How can a small protein grip a surface where oily and charged groups sit side by side? This site on a DUF7738 domain-containing protein from Bacteroidaceae mixes aromatic rings, leucines and prolines with arginines and carboxylates. A binder must cover the nonpolar patches without leaving nearby charges cut off from both water and partners.

The target sequence is: MTYNGKPFMPGMSIGELCEIFGHYERLAEPGIFIWDSMGIIMVSHDESGKGSAPVSRIMINWNIELSGFITDEDLKWLKNRCPRQYFTGKMIVGGAVLGRGMHMDDFLKKTNLKFNNNPFPLLYYCHLHDWDYTKAPIHRREEYYTYRIRKSEDGNDIENFDIAINSRGFGDPPYEGPEYEKYINHLD

The starting minibinder, 65 residues long, is: MRFIIIIKEDGLPDIYPVDLDVPPDTPDEEIIKILQKGVRELGFNPSNTTAIRESDGHVLSLKED

Backbone model:
């Protein structure tokens, strides 16, 4: 993935990501970094806030509206983590442009990534590996990236892009059989 | 059936609607298995996840074992 011609992924430090996106504007709590003016949220397990720990999740929000089914406590908690302005930039994801006001069907036609949305019809996901899956040690086969793209319920508009690094300790990944192989992607 | 999925894993409440194409009399145990698989495939831990049926507010825990 790139932003302004600069590649980025989870696993980079918050310091490295700040060189790409500019300095974060707010800490919602230790390890949750908010770019209020850019619609960006990043998560690391760096409780110190010093920016040395790897970022595990990056969220790009083209829609920042909160939706229902929220208790008053959850609403306060969500507002503390909600950016004030949506992202106005564009991303290249699997060779295709992803941005505000774009339709999911158009993105899916152009990307070289294989996405699934079952059983979550509004949430498209895929898994990526950056190594030769057939030759890697078994424990590395459980280390992968998950891309998640949310579309609007009323339209076909892209609302956010979310990428996380999955580490050892998530349950068995669906890496066996025909279902898993449908959605495995490589970064080259 | 329509559910609201609430995932509280990374200090962020990920809240998603989901429509399952299953018969109305599908047992809770079967629904839980389908949702657990989907949550794992999204890269989340099912043990941090709750599902609420929108029609009647029925709550399912996706906690494993």
């Amino acid at each position: 993935m790139t932003y302004n011609g600069k590649p980025f992924m989870p696993g980079m430090s918050i310091g490295e990501l700040c060189e790409i996106f500019g300095h974060y504007e707010r800490l919602a709590e230790p390890g949750i970094f908010i770019w209020d003016s850019m619609g960006i949220i990043m998560v690391s397990h760096d409780e110190s806030g010093k920016g040395s720990a790897p970022v595990s999740r990056i969220m790009i929000n083209w829609n920042i509206e909160l939706s229902g089914f929220i208790t008053d406590e959850d609403l306060k908690w969500l507002k503390n983590r909600c950016p004030r302005q949506y992202f106005t930039g564009k991303m290249i994801v699997g060779g295709a442009v992803l941005g505000r006001g774009m339709h999911m069907d158009d993105f899916l036609k152009k990307t070289n990534l294989k996405f699934n949305n079952n059983p979550f019809p509004l949430l498209y996901y895929c898994h990526l590996h950056d190594w030769d899956y057939t030759k890697a040690p078994i424990h590395r086969r459980e280390e992968y990236y998950t891309y998640r793209i949310r579309k609007s319920e009323d339209g076909n508009d892209i609302e956010n892009f979310d990428i996380a690094i999955n580490s050892r300790g998530f349950g068995d990944p669906p890496y066996e059989g025909p279902e898993y192989e449908k959605y495995i992607n490589h970064l080259d | 059936m329509r559910f609201i999925i609430i995932i509280k894993e990374d200090g962020l409440p990920d809240i998603y609607p989901v429509d399952l194409d299953v018969p109305p009399d599908t047992p809770d145990e079967e629904i839980i298995k389908i949702l657990q698989k989907g949550v794992r495939e999204l890269g989340f831990n099912p043990s941090n996840t709750t599902a609420i049926r929108e029609s009647d507010g029925h709550v399912l825990s996706l906690k494993e074992d």

All structures and outcomes here come from computational prediction, and none from an experiment. Each variant edits the binder's parent sequence, meaning the best design so far, and is compared with it.

What happens when E9Q, P13I and P17E are made together? Predicted affinity rises, and all three carry forward. On strand 2, I13 keeps proline's contacts with target W77 and L78 and also reaches D74. Binder Q9 has no steady partner, while E17 sits near the like charge of target E65. Removing two prolines may suit the strand, but no edit can be credited alone.

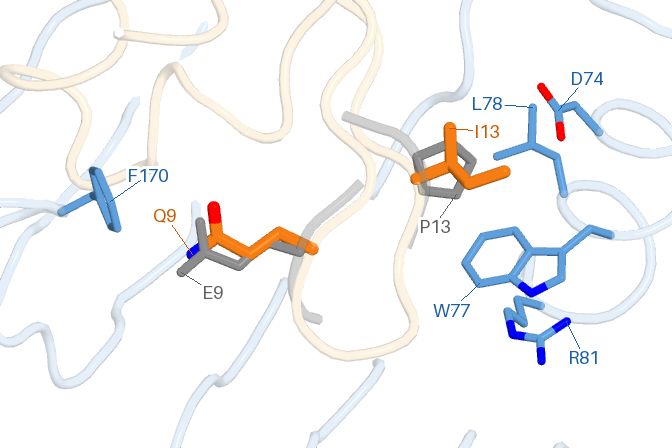
P13I and E9Q with target D74, W77, L78 and R81; old side chains are gray, new ones orange and target residues blue. Here and below, any dashes link polar atoms that lie close in one sampled model; the discussion ignores those that don't recur across predictions.

What does G38N do in helix 1? The modelled interaction gets stronger, so N38 joins the parent sequence. Glycine only grazes target P119 and F120, whereas asparagine rests against both. A side chain here probably fills space beside this nonpolar loop.

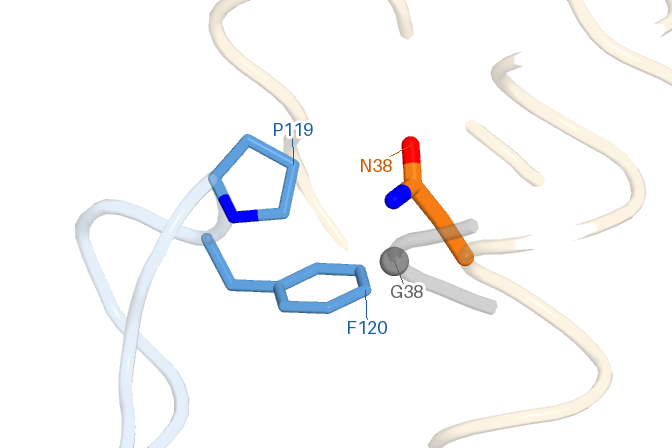
G38N beside target P119 and F120.

How do D19L, E41Y and F44G fare? The variant ranks lower and is dropped. L19 keeps the backbone hydrogen bond to target P119. Y41 loses a hydrogen bond to target Y125 but still lies against it and reaches Y175. G44 gives up the ring that covers target R57 and R148, a plausible cost, though the edits are not separated.

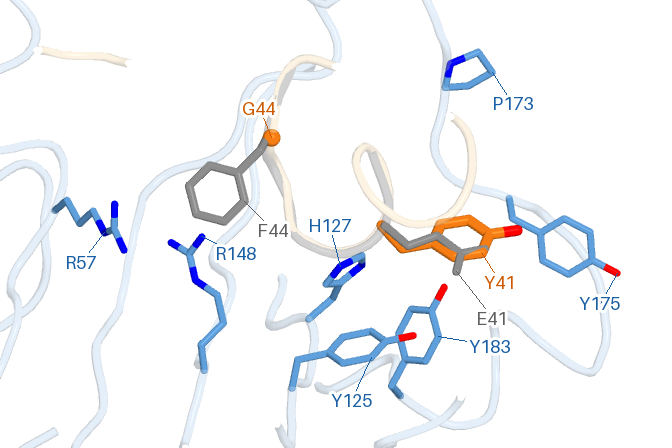
E41Y and F44G with target R57, Y125, R148 and Y175.

Does shortening a strand 2 side chain with L12V matter? Predicted affinity hardly moves, and leucine stays. L12 touches target I32, V43, R57 and R81, while valine meets M59 instead. This pocket seems to accept more than one aliphatic shape.

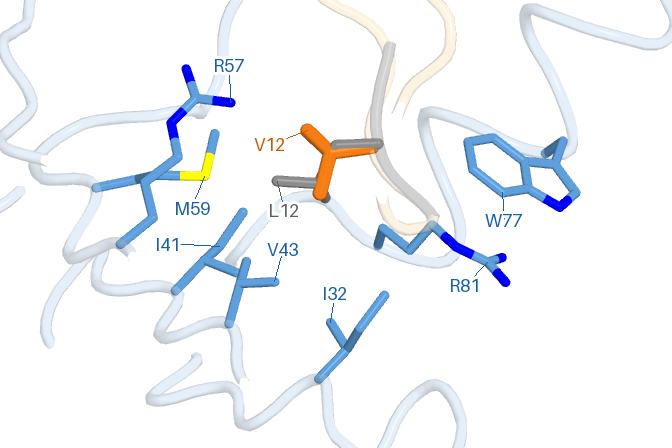
L12V among target I32, V43, R57, M59 and R81.

What comes of I4V, G11D and E54K? They rank about level with the parent sequence and are left behind. Positions 4 and 54 still contact target F69, despite the charge reversal at 54. D11 retains the backbone hydrogen bond to target R81 and adds contact with W77. Elsewhere, binder R2 loses its salt bridge to target E153, so gains and losses may cancel.

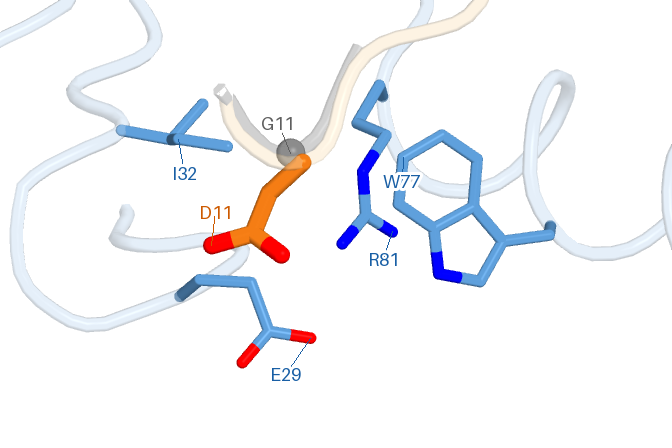
G11D near target E29, I32, W77 and R81.

What about L12I, which moves the side chain's branch? The modelled interaction is much the same, so L12 remains. Isoleucine keeps target I32 and V43 and exchanges R57 and R81 for M59, again suggesting that exact shape is secondary here.

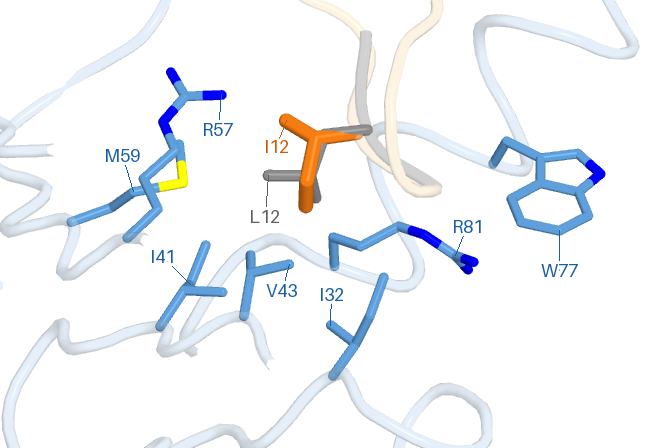
L12I among target I32, V43, R57, M59 and R81.

Where do I13V, I15V and N38F leave the design? Its rank barely changes, and none is kept. V13 holds target W77 but loses D74 and L78. V15 stays against target S67 and I70 and gains a backbone hydrogen bond to R150. F38 meets target P119 and F120 just as asparagine does, with no evident benefit from the ring in this combination.

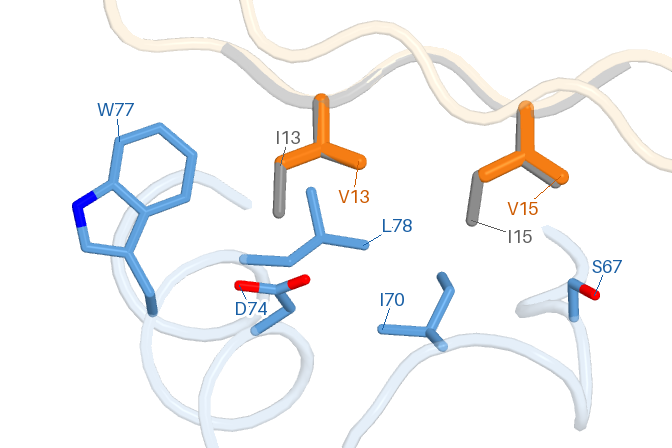
I15V and I13V with target S67, I70, D74, W77 and L78.

What if G11Y puts a ring in the loop before strand 2? Expected affinity holds steady, and glycine stays. Tyrosine adds contacts with target E29, I32 and W77 while preserving the backbone bond to R81. Other contacts disappear, including the salt bridge from binder R2 to target E153, perhaps offsetting the gain.

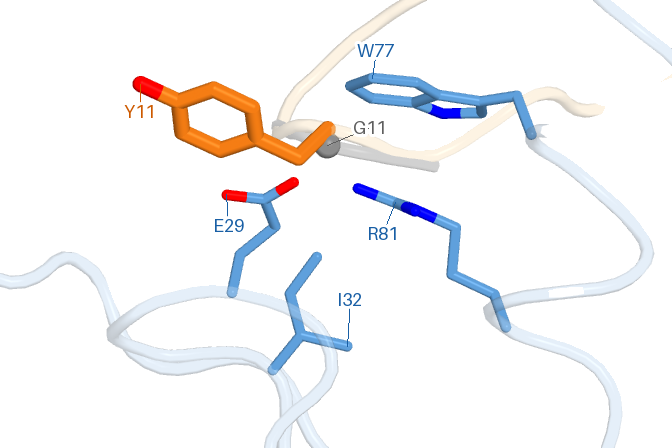
G11Y near target E29, I32, W77 and R81.

How does the binder respond to R2N, Y16W and F44L? The set is predicted to impair binding and is discarded. W16 keeps target L123 and adds R150, but N2 cannot form the salt bridge to target E153. L44 merely brushes target R148, where phenylalanine covers both it and R57. Both replacements of F44 thus accompany a decline, which hints that a flat ring suits these arginines.

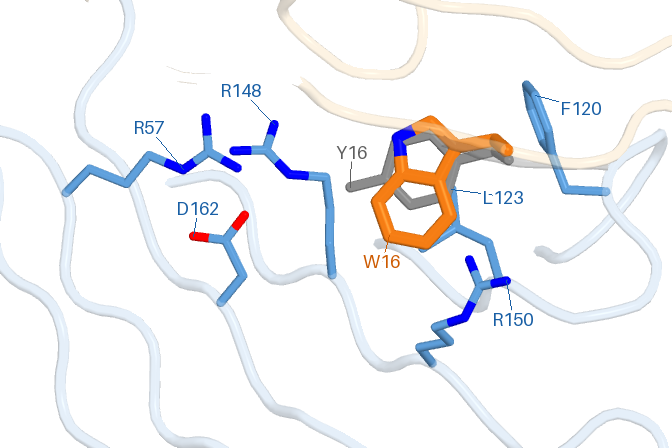
Y16W with target F120, L123 and R150.

What is the effect of introducing a hydroxyl with I13T? The variant ranks alongside the parent sequence, which keeps I13. Threonine loses contact with target D74, stays against L78 and hydrogen-bonds to W77. The polar bond may compensate for reduced packing.

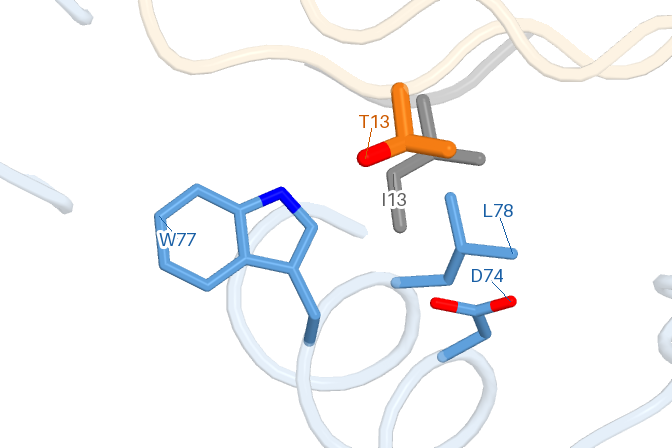
I13T beside target D74, W77 and L78.

Do L12V, D19E and L20F, all on strand 2, make a difference? Predicted affinity is essentially unchanged, and they are set aside. V12 now only skims its pocket, and F20 has less contact with target P119 than leucine does. E19 preserves the backbone bond to target P119 and the contact with P121, as expected for a bond that needs no particular side chain.

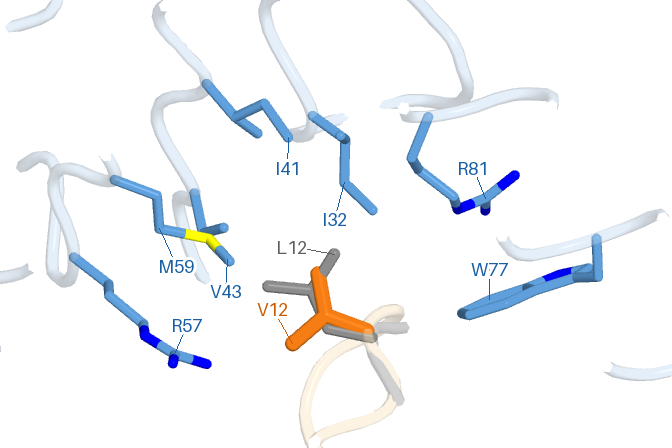
L12V with target I32, V43, R57, M59 and W77.

What follows from Y16V, I31L and L42I? Together they are expected to enhance affinity, and they enter the parent sequence. V16 touches target F120 as well as L123, which tyrosine already reaches. In helix 1, I42 keeps leucine's contacts with target F120, L123 and Y125 and its backbone bond to R148, while position 31 has no steady target contact either way. The branched side chains may fit this nonpolar patch better, although the contacts do not settle which edit matters.

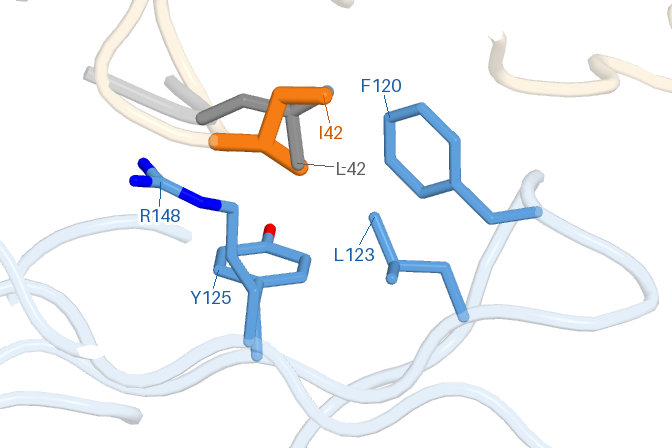
L42I against target F120, L123, Y125 and R148.

What does reversing a strand 1 charge with K8E do? The modelled interaction is about as strong as before, and K8 stays. Lysine's salt bridge to target D74 vanishes, and glutamate finds no steady partner. That bridge apparently contributes little, perhaps because water competes for both charges.

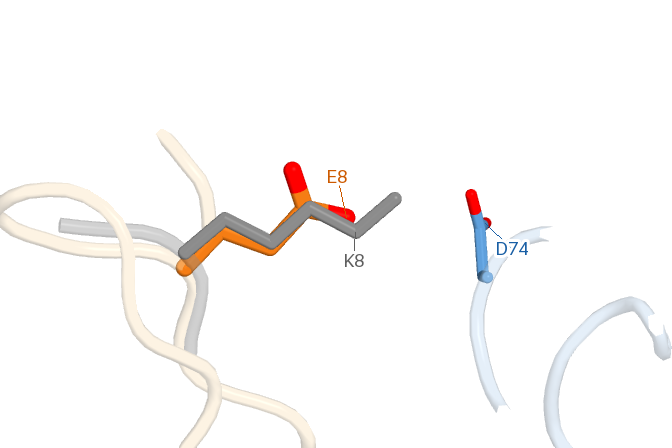
K8E near target D74.

How do L12E, G43Q and E54N play out? Predicted affinity falls sharply, and the variant is rejected. E12 forms a salt bridge to target R57 and keeps V43, but loses I32, M59 and R81. Position 43 remains marginal, N54 scarcely reaches target F69, and the whole binder shifts. Placing a charge in a largely oily pocket is a likely cause, since aliphatic replacements there are tolerated, but the other edits may contribute.

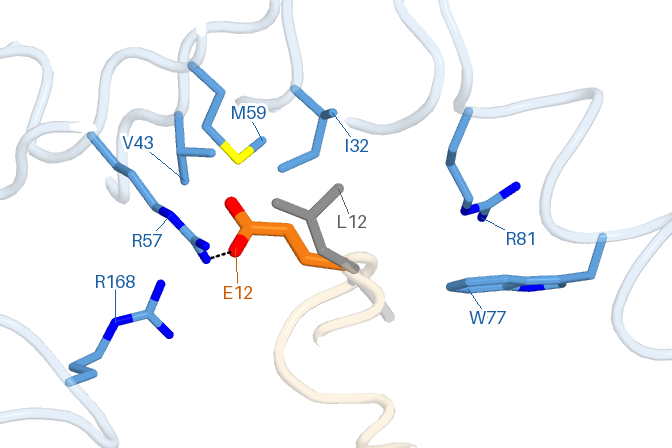
L12E among target I32, V43, R57, M59 and R81.

And what of D14K, E41F and S47T? This variant ranks far lower and is not kept. On strand 2, D14 pairs with target R57, whereas K14 pairs with target D162. F41 retains target Y125 and the backbone bond to H127 while adding Y180, and position 47 makes no steady contact. Lysine may be unwelcome near the target's arginines. However, both variants with an aromatic residue at 41 rank lower, so that edit is also suspect.

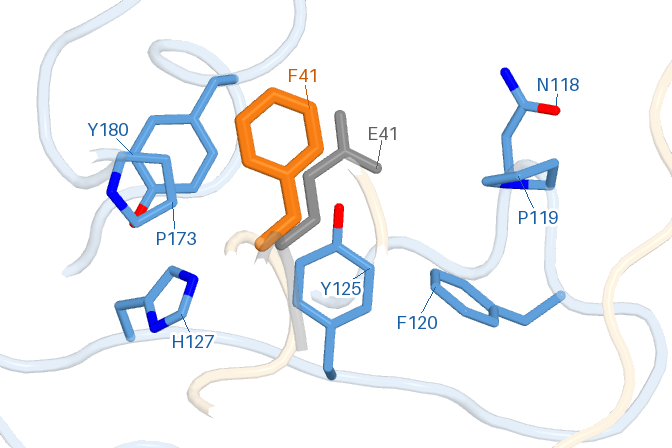
E41F with target Y125, H127 and Y180.

Does I4K on strand 1 change the picture? Expected affinity stays about the same, and I4 is retained. Lysine lies against target F69 as isoleucine does, probably using the hydrocarbon part of its side chain.

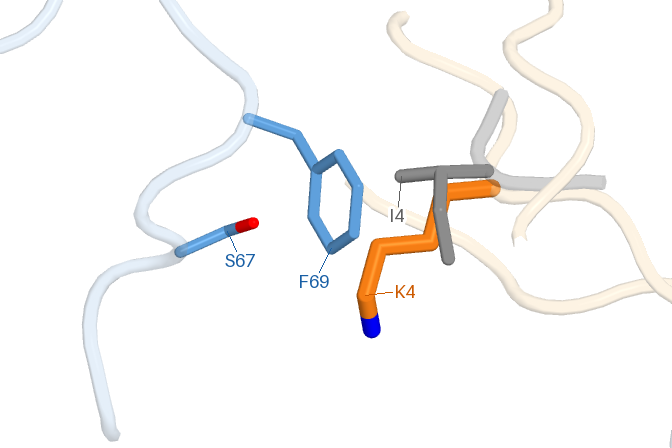
I4K beside target S67 and F69.

What happens when E17L removes a charge from strand 2? The ranking is little affected, so E17 remains. Leucine avoids the like charge of target E65, keeps P121 and adds L122, but forfeits the salt bridge to R150. Binder D14 picks up that arginine, which may help balance the exchange.

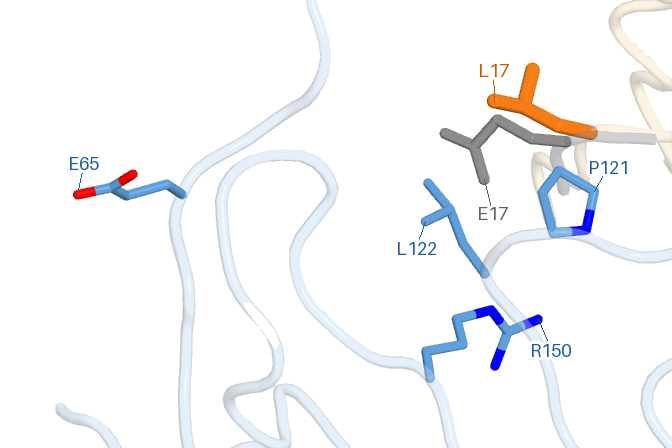
E17L with target E65, P121, L122 and R150.

The best design overall carries E9Q, P13I, Y16V, P17E, I31L, G38N and L42I. It ranks far higher than the start, and its interface is predicted with confidence.

Its sequence is: MRFIIIIKQDGLIDIVEVDLDVPPDTPDEELIKILQKNVREIGFNPSNTTAIRESDGHVLSLKED

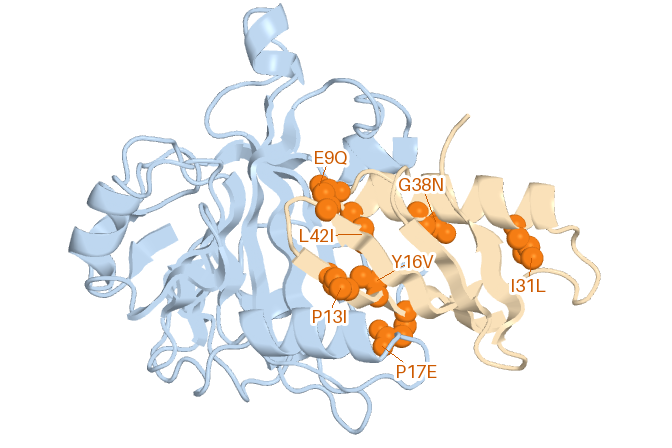
The final complex, with the target pale blue, the binder pale orange and side chains that differ from the start as orange spheres.

The predictions favor a binder that covers this target's nonpolar patches with strand 2 and helix 1. On the strand, that means an aliphatic residue at 12 for the pocket around target I32, V43 and M59, and isoleucine or another beta-branched residue at 13 against target W77. Binder V16 and I42 appear to suit target F120 and L123, and position 38 does better with a side chain against target P119 and F120, asparagine being the only gain traced to a single edit. Backbone hydrogen bonds from binder positions 11, 19, 41 and 42 persist through side-chain changes.

Around target R57 and R148, the predictions favor keeping the binder's acidic D14 and aromatic F44, with E41 beside target Y125. They argue against a charge at 12, a positive residue at 14, a ring at 41 or loss of the ring at 44, although each warning rests on combined edits. Binder positions 4, 8, 11 and 17 are more permissive, and an extra contact or salt bridge there need not raise predicted affinity.